A helical surface that mixes acidic, basic and nonpolar side chains sets a binder two chemical tasks at once: covering the exposed hydrocarbon and finding partners for the polar groups around it. Such a site was addressed here with a nanobody (VHH) against fungal non-histone chromosomal protein 6. All structures and outcomes below were computed, and none was measured experimentally.

Target sequence: MPKAAKGKSGKVEKRRGKKDPNAPKRGLSAYMFFANEQRENVREENPGVSFGQVGKILGERWKALSDKQRAPYEAKAAADKKRYEDEKQAYNAQADGDEEESS

Starting nanobody: QVQLVESGGGLVQAGGSLRLSCAASGSIDTIISMGWYRQAPGKQRELVATIWGEDLIRYADSVKGRFTISRDNAKNTVYLQMNSLKPEDTAVYYCRHKLVGYYPSPEYWGQGTQVTVSS

Residues were numbered sequentially along each chain, without an antibody numbering scheme. In the starting model, Asp29 and Ile32 of the binder's CDR1 lay against target Lys68 and Leu65, respectively. CDR2 placed Trp52 among target Phe34, Gln38, Arg61 and Leu65, while CDR3 reached target Glu37, Gln38, Tyr73 and Lys76. This design served as the first lead, and each candidate was compared with the current lead.

The consequence of T30I/Y102W was a predicted strengthening of binding. In CDR1, Thr30 had made no stable contact, whereas Ile30 rested on target Lys68, Gln69 and Pro72, whose aliphatic portions suit a nonpolar side chain. In CDR3, Tyr102 had formed a backbone hydrogen bond to target Glu37, and Trp102 only grazed Glu37 and Lys76. Ile30 was the likelier source of the gain, although neither substitution was isolated. Both were carried forward.

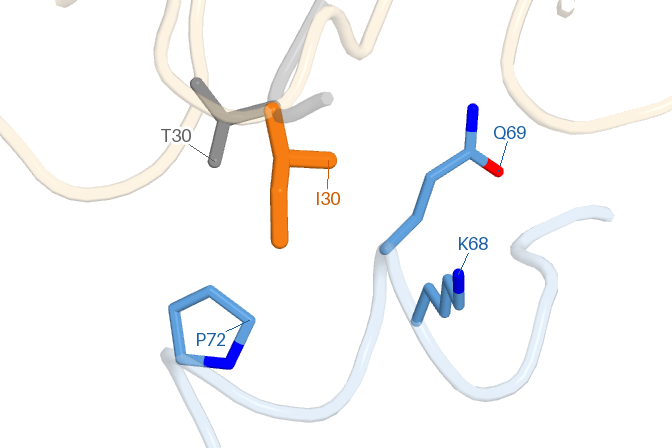
T30I beside target Lys68, Gln69 and Pro72, with the old side chain gray, the new one orange and target residues blue. Only one of the repeated predictions is pictured each time, with dashes for its possible hydrogen bonds; the text follows the consensus of the predictions, so the two can differ.

Per the model, W52S/R58V/Y103F probably impaired recognition severely, and the candidate could not be placed reliably. Serine could not replace the CDR2 indole that had covered target Phe34, Gln38 and Arg61. Removing binder Arg58 from near the like-charged target Arg61 evidently did not compensate, and the effect of altering Tyr103, which had lain on target Glu37, was unresolved.

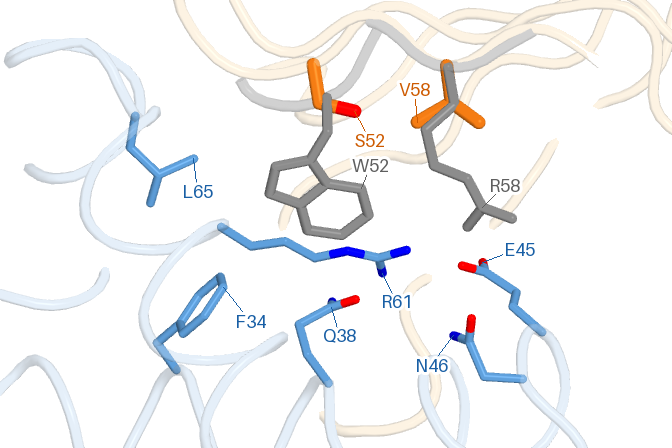
W52S and R58V, laid onto the earlier pose, with target Phe34, Gln38, Glu45 and Arg61.

G53T/L56V/S105T was assessed as probably a worse binder, with no dependable docking geometry. In CDR2, Gly53 had skimmed target Ala64, Leu65 and Gln69, and Leu56 had leaned on Glu60, Arg61 and Ala64. In CDR3, Ser105 had hydrogen-bonded to target Glu37 and Gln38. Each replacement introduced a β-branch, which might have crowded these close approaches.

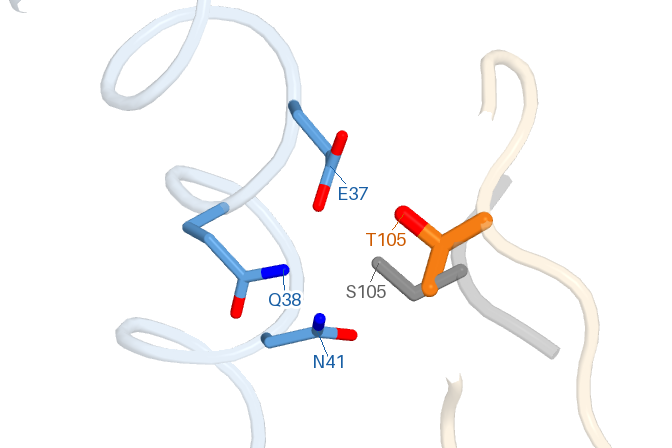
S105T near target Glu37, Gln38 and Asn41.

For W52D/G53W/L56P, the predicted consequence was greatly weakened binding, and the binder's position became uncertain. The substitutions replaced the aromatic ring over target Phe34 with a carboxylate, put an indole where glycine had approached target Leu65, and constrained the backbone where leucine had met target Arg61. Any of these could have disrupted CDR2.

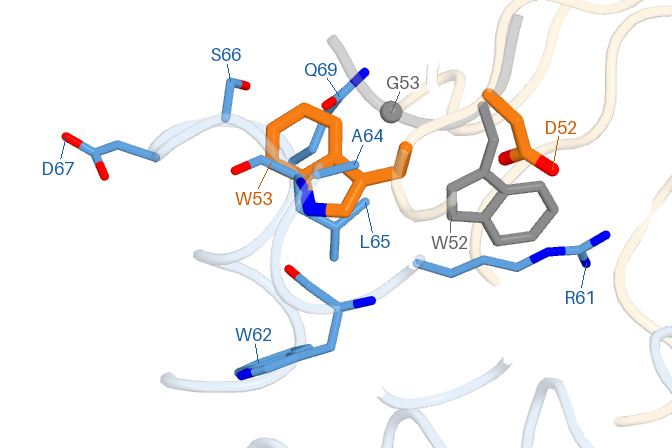
W52D and G53W, laid onto the earlier pose, with target Arg61, Ala64, Leu65 and Gln69.

The model indicated that G53N/W102Y probably impaired recognition, and it gave no trustworthy complex. Position 102 merely regained its original tyrosine in place of a loosely engaged tryptophan. Suspicion therefore fell more on Asn53, which added an amide where CDR2 ran close to target Ala64 and Leu65.

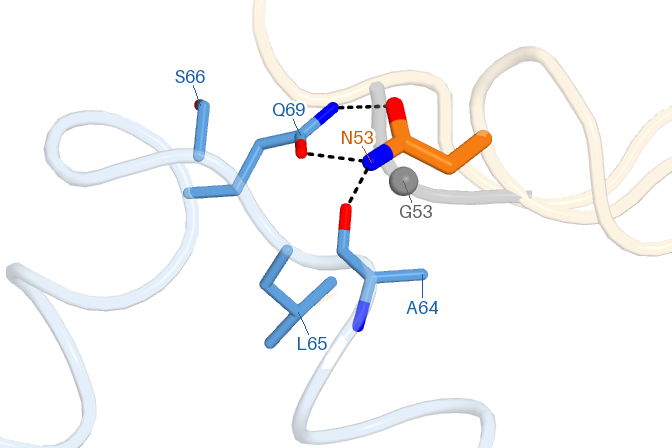
G53N near target Ala64, Leu65, Ser66 and Gln69.

I31S/E54T/V100E was judged probably a much worse binder and lacked a well-defined orientation. Binder Ile31 and Glu54 had used their backbones to hydrogen-bond to target Gln69 and Ala64, respectively, and Glu54 had also touched Ser66. Val100 in CDR3 had sat against target Pro72 and Tyr73, a largely nonpolar patch where a carboxylate would plausibly be costly to desolvate.

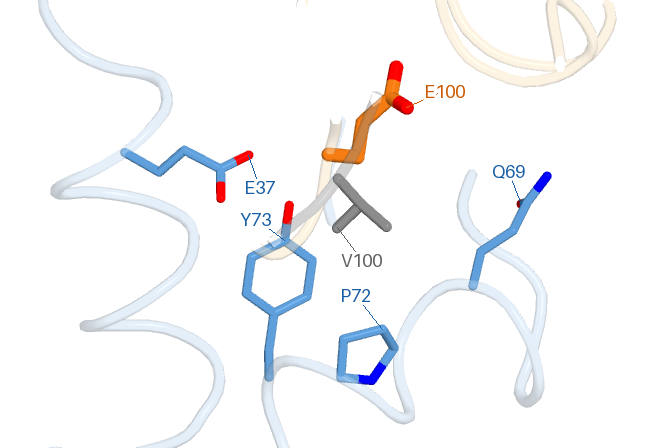
V100E with target Glu37, Gln69, Pro72 and Tyr73.

The expected consequence of G101I/S105A, both in CDR3, was weakened binding. The backbone hydrogen bond from Gly101 to target Lys76 gave way to a glancing contact by Ile101. Ala105, lacking a hydroxyl, lost the hydrogen bonds to target Glu37 and Gln38. Polar contacts were thus surrendered with little packing in return, a reasonable explanation for the decline.

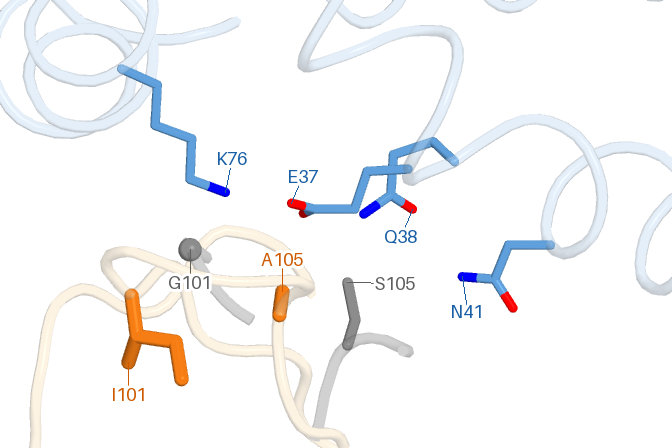
S105A and G101I with target Glu37, Gln38, Asn41 and Lys76.

According to the model, I31S/G53L probably impaired recognition greatly, leaving no credible binding mode. Serine could in principle have kept the backbone bond from position 31 to target Gln69, but might have supported CDR1 less well. Leu53 demanded space beside target Ala64, Leu65 and Gln69 that glycine had not needed.

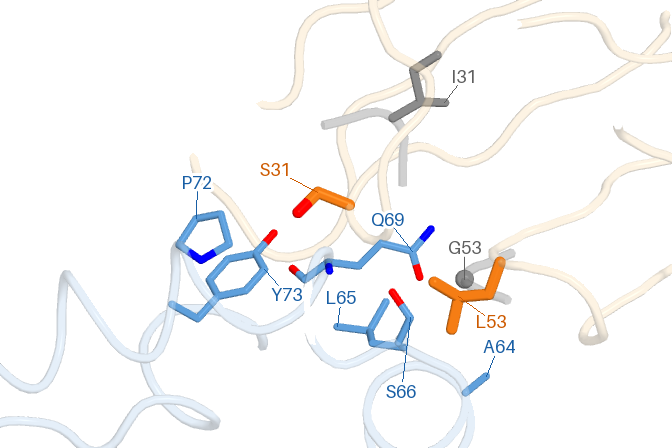
G53L and I31S, laid onto the earlier pose, with target Ala64, Leu65, Gln69 and Tyr73.

W52F/K98R was assessed as probably a much better binder. Phe52 kept the contacts of Trp52 with target Phe34, Gln38 and Arg61 and also reached Leu65, suggesting that the smaller ring fitted well. In CDR3, Lys98 had formed a salt bridge with target Glu45. Arg98, with its broader guanidinium group, bridged both Glu44 and Glu45 and lay against Asn41, while binder Arg96 gained its own salt bridge to Glu45. The two contributions could not be separated, and this candidate became the current lead.

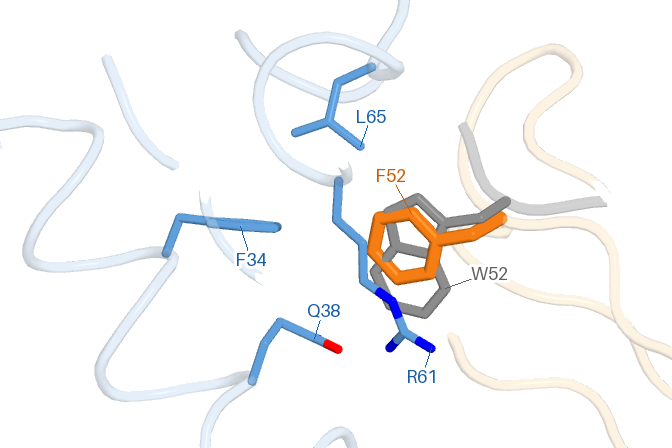
W52F among target Phe34, Gln38, Arg61 and Leu65.

The computed consequence of L56I/R98H was greatly weakened binding. Ile56 met target Arg61 and Ala64 as leucine had, but the shorter, mostly neutral His98 lost both salt bridges and only brushed Asn41. Binder Ile32 also left target Phe34 and Tyr73, and Phe52 left Gln38. New contacts from binder Arg96 to target Glu44 and from Ile32 to Gln69 did not offset these losses, which pointed mainly to position 98.

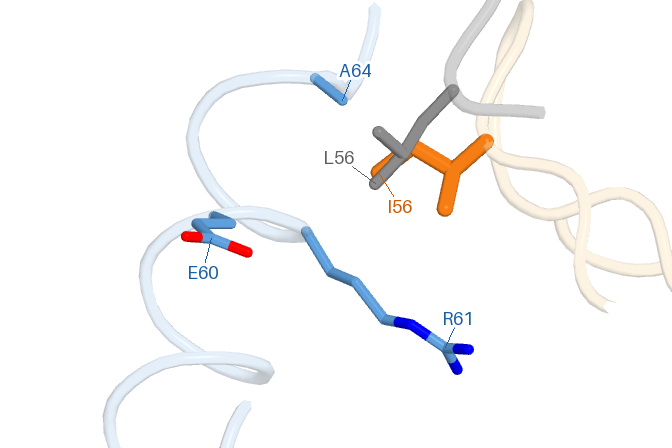
L56I beside target Glu60, Arg61 and Ala64.

In the model, G53D/G101S/S105T probably impaired recognition severely. Asp53 rested on target Ala64 but forfeited the backbone hydrogen bond that Gly53 made to Gln69 in the current lead. Ser101 lost the backbone bonds to target Glu37 and Lys76, and Thr105 gave up an already marginal contact. Binder Leu47 and Thr50 moved against target Glu45 as Ile32 left Phe34 and Tyr73, suggesting a shift of the whole interface.

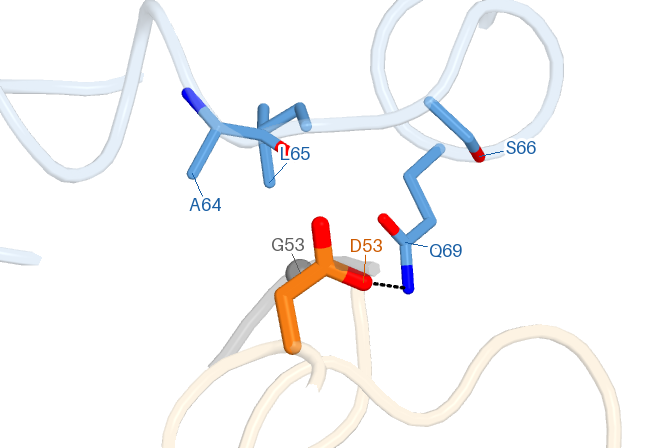
G53D near target Ala64, Leu65, Ser66 and Gln69.

G53N/E54A/R96N was judged probably a much worse binder. Asn53 hydrogen-bonded to target Gln69 and the Ala64 backbone, but Ala54 lost the main-chain pairing with Ala64, and neutral Asn96 lost the CDR3 salt bridge to Glu45. Binder Asp29 gained a salt bridge to target Lys68, while Ile30 withdrew from Lys68 and Gln69. The new polar contacts apparently could not replace the old arrangement.

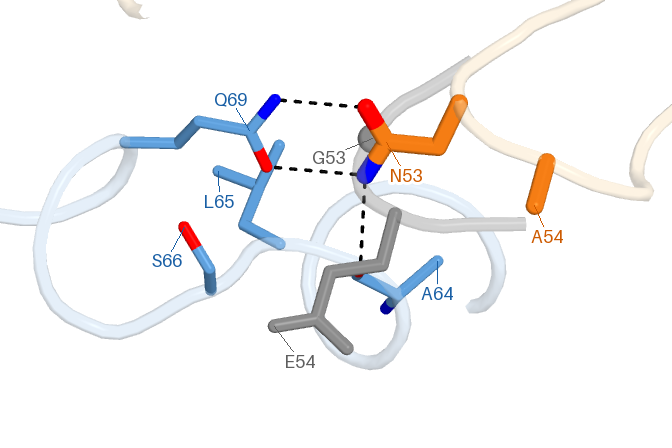
G53N and E54A with target Ala64, Leu65, Ser66 and Gln69.

For F52Y/E54I/L56G, the modelled consequence was greatly weakened binding, with no reliable placement. Tyr52 added a hydroxyl to the ring lying among target Phe34, Gln38, Arg61 and Leu65. Ile54 introduced branching at the backbone link to target Ala64, and Gly56 removed the side chain covering Arg61 and Ala64. The damage could not be assigned to any one of these CDR2 changes.

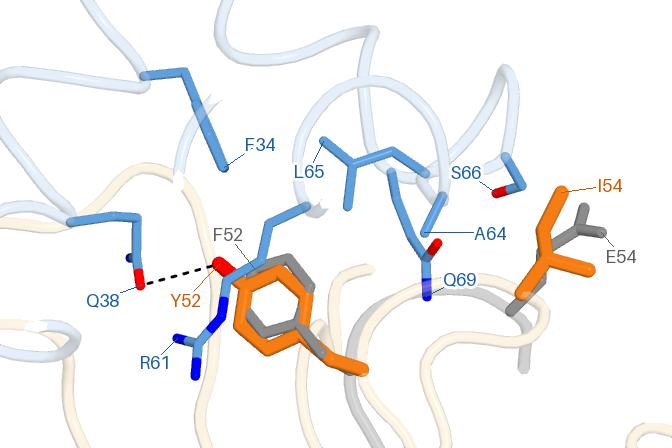
F52Y and E54I with target Phe34, Arg61, Ala64 and Leu65.

Per the model, G101T/W102Y/P104E probably enhanced recognition. Thr101 lost the glycine's backbone bonds to target Glu37 and Lys76 and made only light contact with Pro72 and Lys76. However, where Trp102 had been disengaged, Tyr102 lay along target Ala75 and Lys76 and hydrogen-bonded to Lys76 through its backbone. Neither proline nor glutamate at position 104 held a contact, and binder Ile32 left target Phe34. A rearrangement of CDR3 that seated the tyrosine may have explained the gain, and all three substitutions entered the current lead.

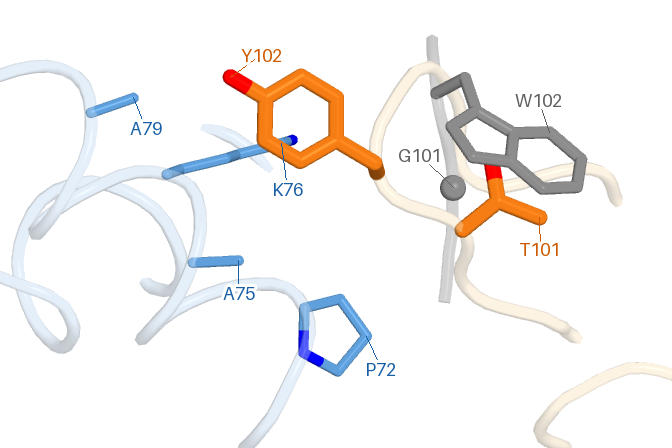
W102Y and G101T, with the old binder laid onto the new pose, beside target Pro72, Ala75, Lys76 and Ala79.

G53M/E54L was assessed as probably a much worse binder, and its complex was poorly defined. The replaced CDR2 residues had made backbone hydrogen bonds to target Gln69 and Ala64, respectively. Two bulky nonpolar side chains may have prevented the turn from keeping the shape and proximity that those bonds required.

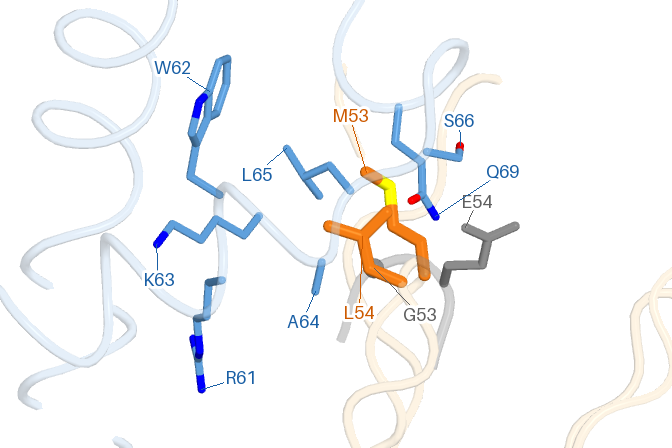
E54L and G53M, laid onto the earlier pose, with target Ala64, Leu65, Ser66 and Gln69.

The predicted consequence of F52N/Y102W was a large loss of binding, without a credible docked structure. A small amide was a poor substitute for the ring covering target Phe34, Arg61 and Leu65. Trp102 replaced the tyrosine seated on target Ala75 and Lys76, but earlier leads had tolerated tryptophan there, making Asn52 the stronger suspect.

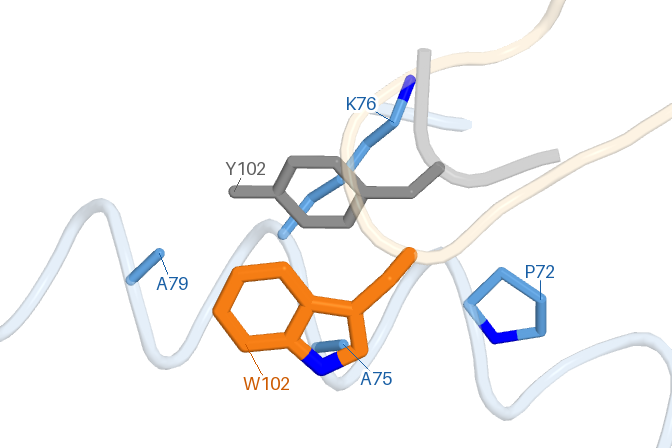
Y102W beside target Pro72, Ala75, Lys76 and Ala79.

The model suggested that F52Y/T101I probably impaired recognition. Tyr52 retained the phenylalanine's packing and added a hydrogen bond to target Gln38, while Ile101 lost the threonine's light contacts. Binder Arg98 exchanged its salt bridge to target Glu45 for a hydrogen bond to Asn41, and Ser105 switched its hydrogen bond from Glu37 to Gln38. Trading charged partners for neutral ones might have been responsible.

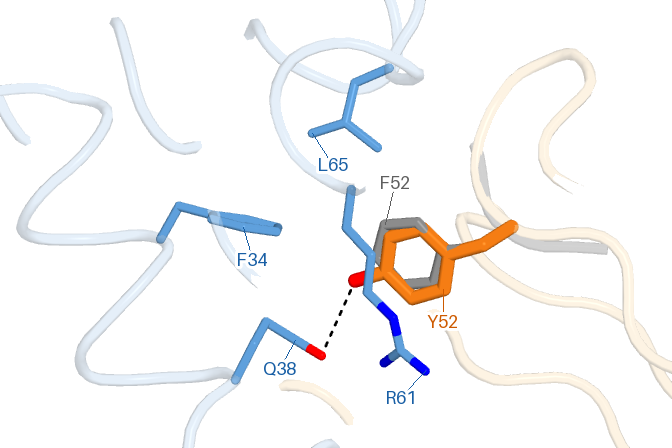
F52Y among target Phe34, Gln38, Arg61 and Leu65.

L56G/Y102H/S105T was judged probably a much worse binder. Gly56 no longer reached target Arg61 or Ala64, and His102 moved from target Ala75 and Lys76 to Leu28 and Asp80. Thr105 lost the serine's hydrogen bond to target Glu37, and binder Gly53 lost its bond to Gln69. Both CDR2 and CDR3 therefore appeared to have slipped from their seats.

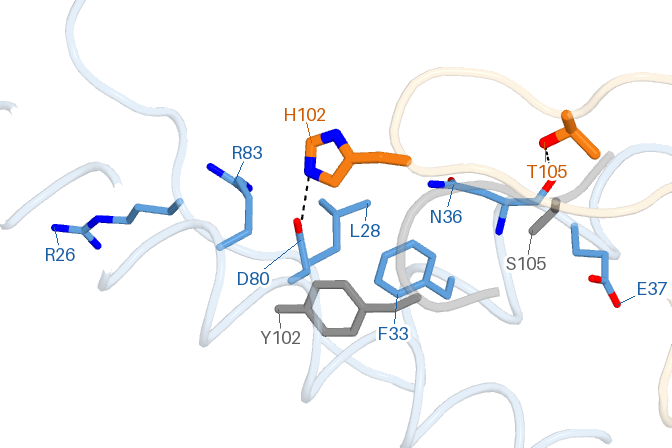
Y102H and S105T, with the old binder laid onto the new pose, near target Leu28, Phe33, Glu37 and Asp80.

The best design overall was the lead obtained with G101T/W102Y/P104E. It differed from the start by T30I/W52F/K98R/G101T/P104E, position 102 having returned to tyrosine. It was predicted to bind far better than the starting nanobody, and its interface was modelled with confidence.

Final nanobody: QVQLVESGGGLVQAGGSLRLSCAASGSIDIIISMGWYRQAPGKQRELVATIFGEDLIRYADSVKGRFTISRDNAKNTVYLQMNSLKPEDTAVYYCRHRLVTYYESPEYWGQGTQVTVSS

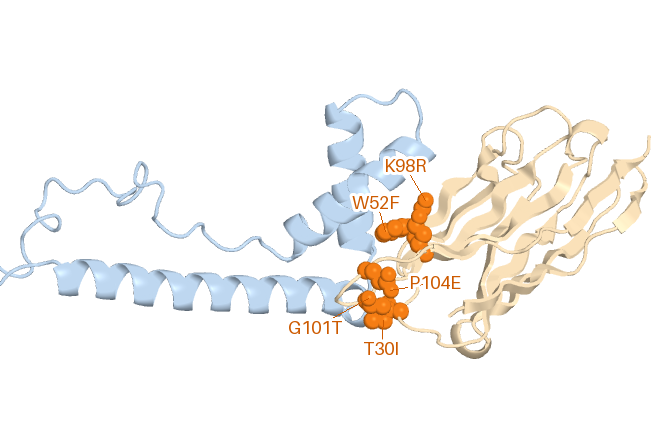
The final complex, with the target pale blue, the binder pale orange and side chains differing from the start shown as orange spheres.

Because substitutions were always combined, the preferences at single positions remained inferences. The predictions favored an aromatic ring at binder position 52, with phenylalanine in the best design, over target Phe34, Arg61 and Leu65. Around it they favored aliphatic packing: Ile30 and Ile32 along target Leu65 to Pro72, Leu56 on Arg61 and Ala64, and Val100 on Pro72 and Tyr73. The acidic patch at target Glu45 was best met by the long cationic side chains of Arg96 and Arg98. Tyr102, in the loop carrying Thr101 and Glu104, suited target Ala75 and Lys76, and the small hydroxyl side chain of Ser105 suited Glu37.

The predictions also favored retaining binder Ile31, Gly53 and Glu54, whose backbones bonded to target Gln69 and Ala64. Every candidate that replaced Gly53 fared worse, as did those that put a small polar residue at position 52, removed the positive charge at 96 or 98, placed glutamate at 100, or replaced Leu56 or Ser105. Added hydrogen bonds did not rescue candidates in which the existing packing or salt bridges were disturbed.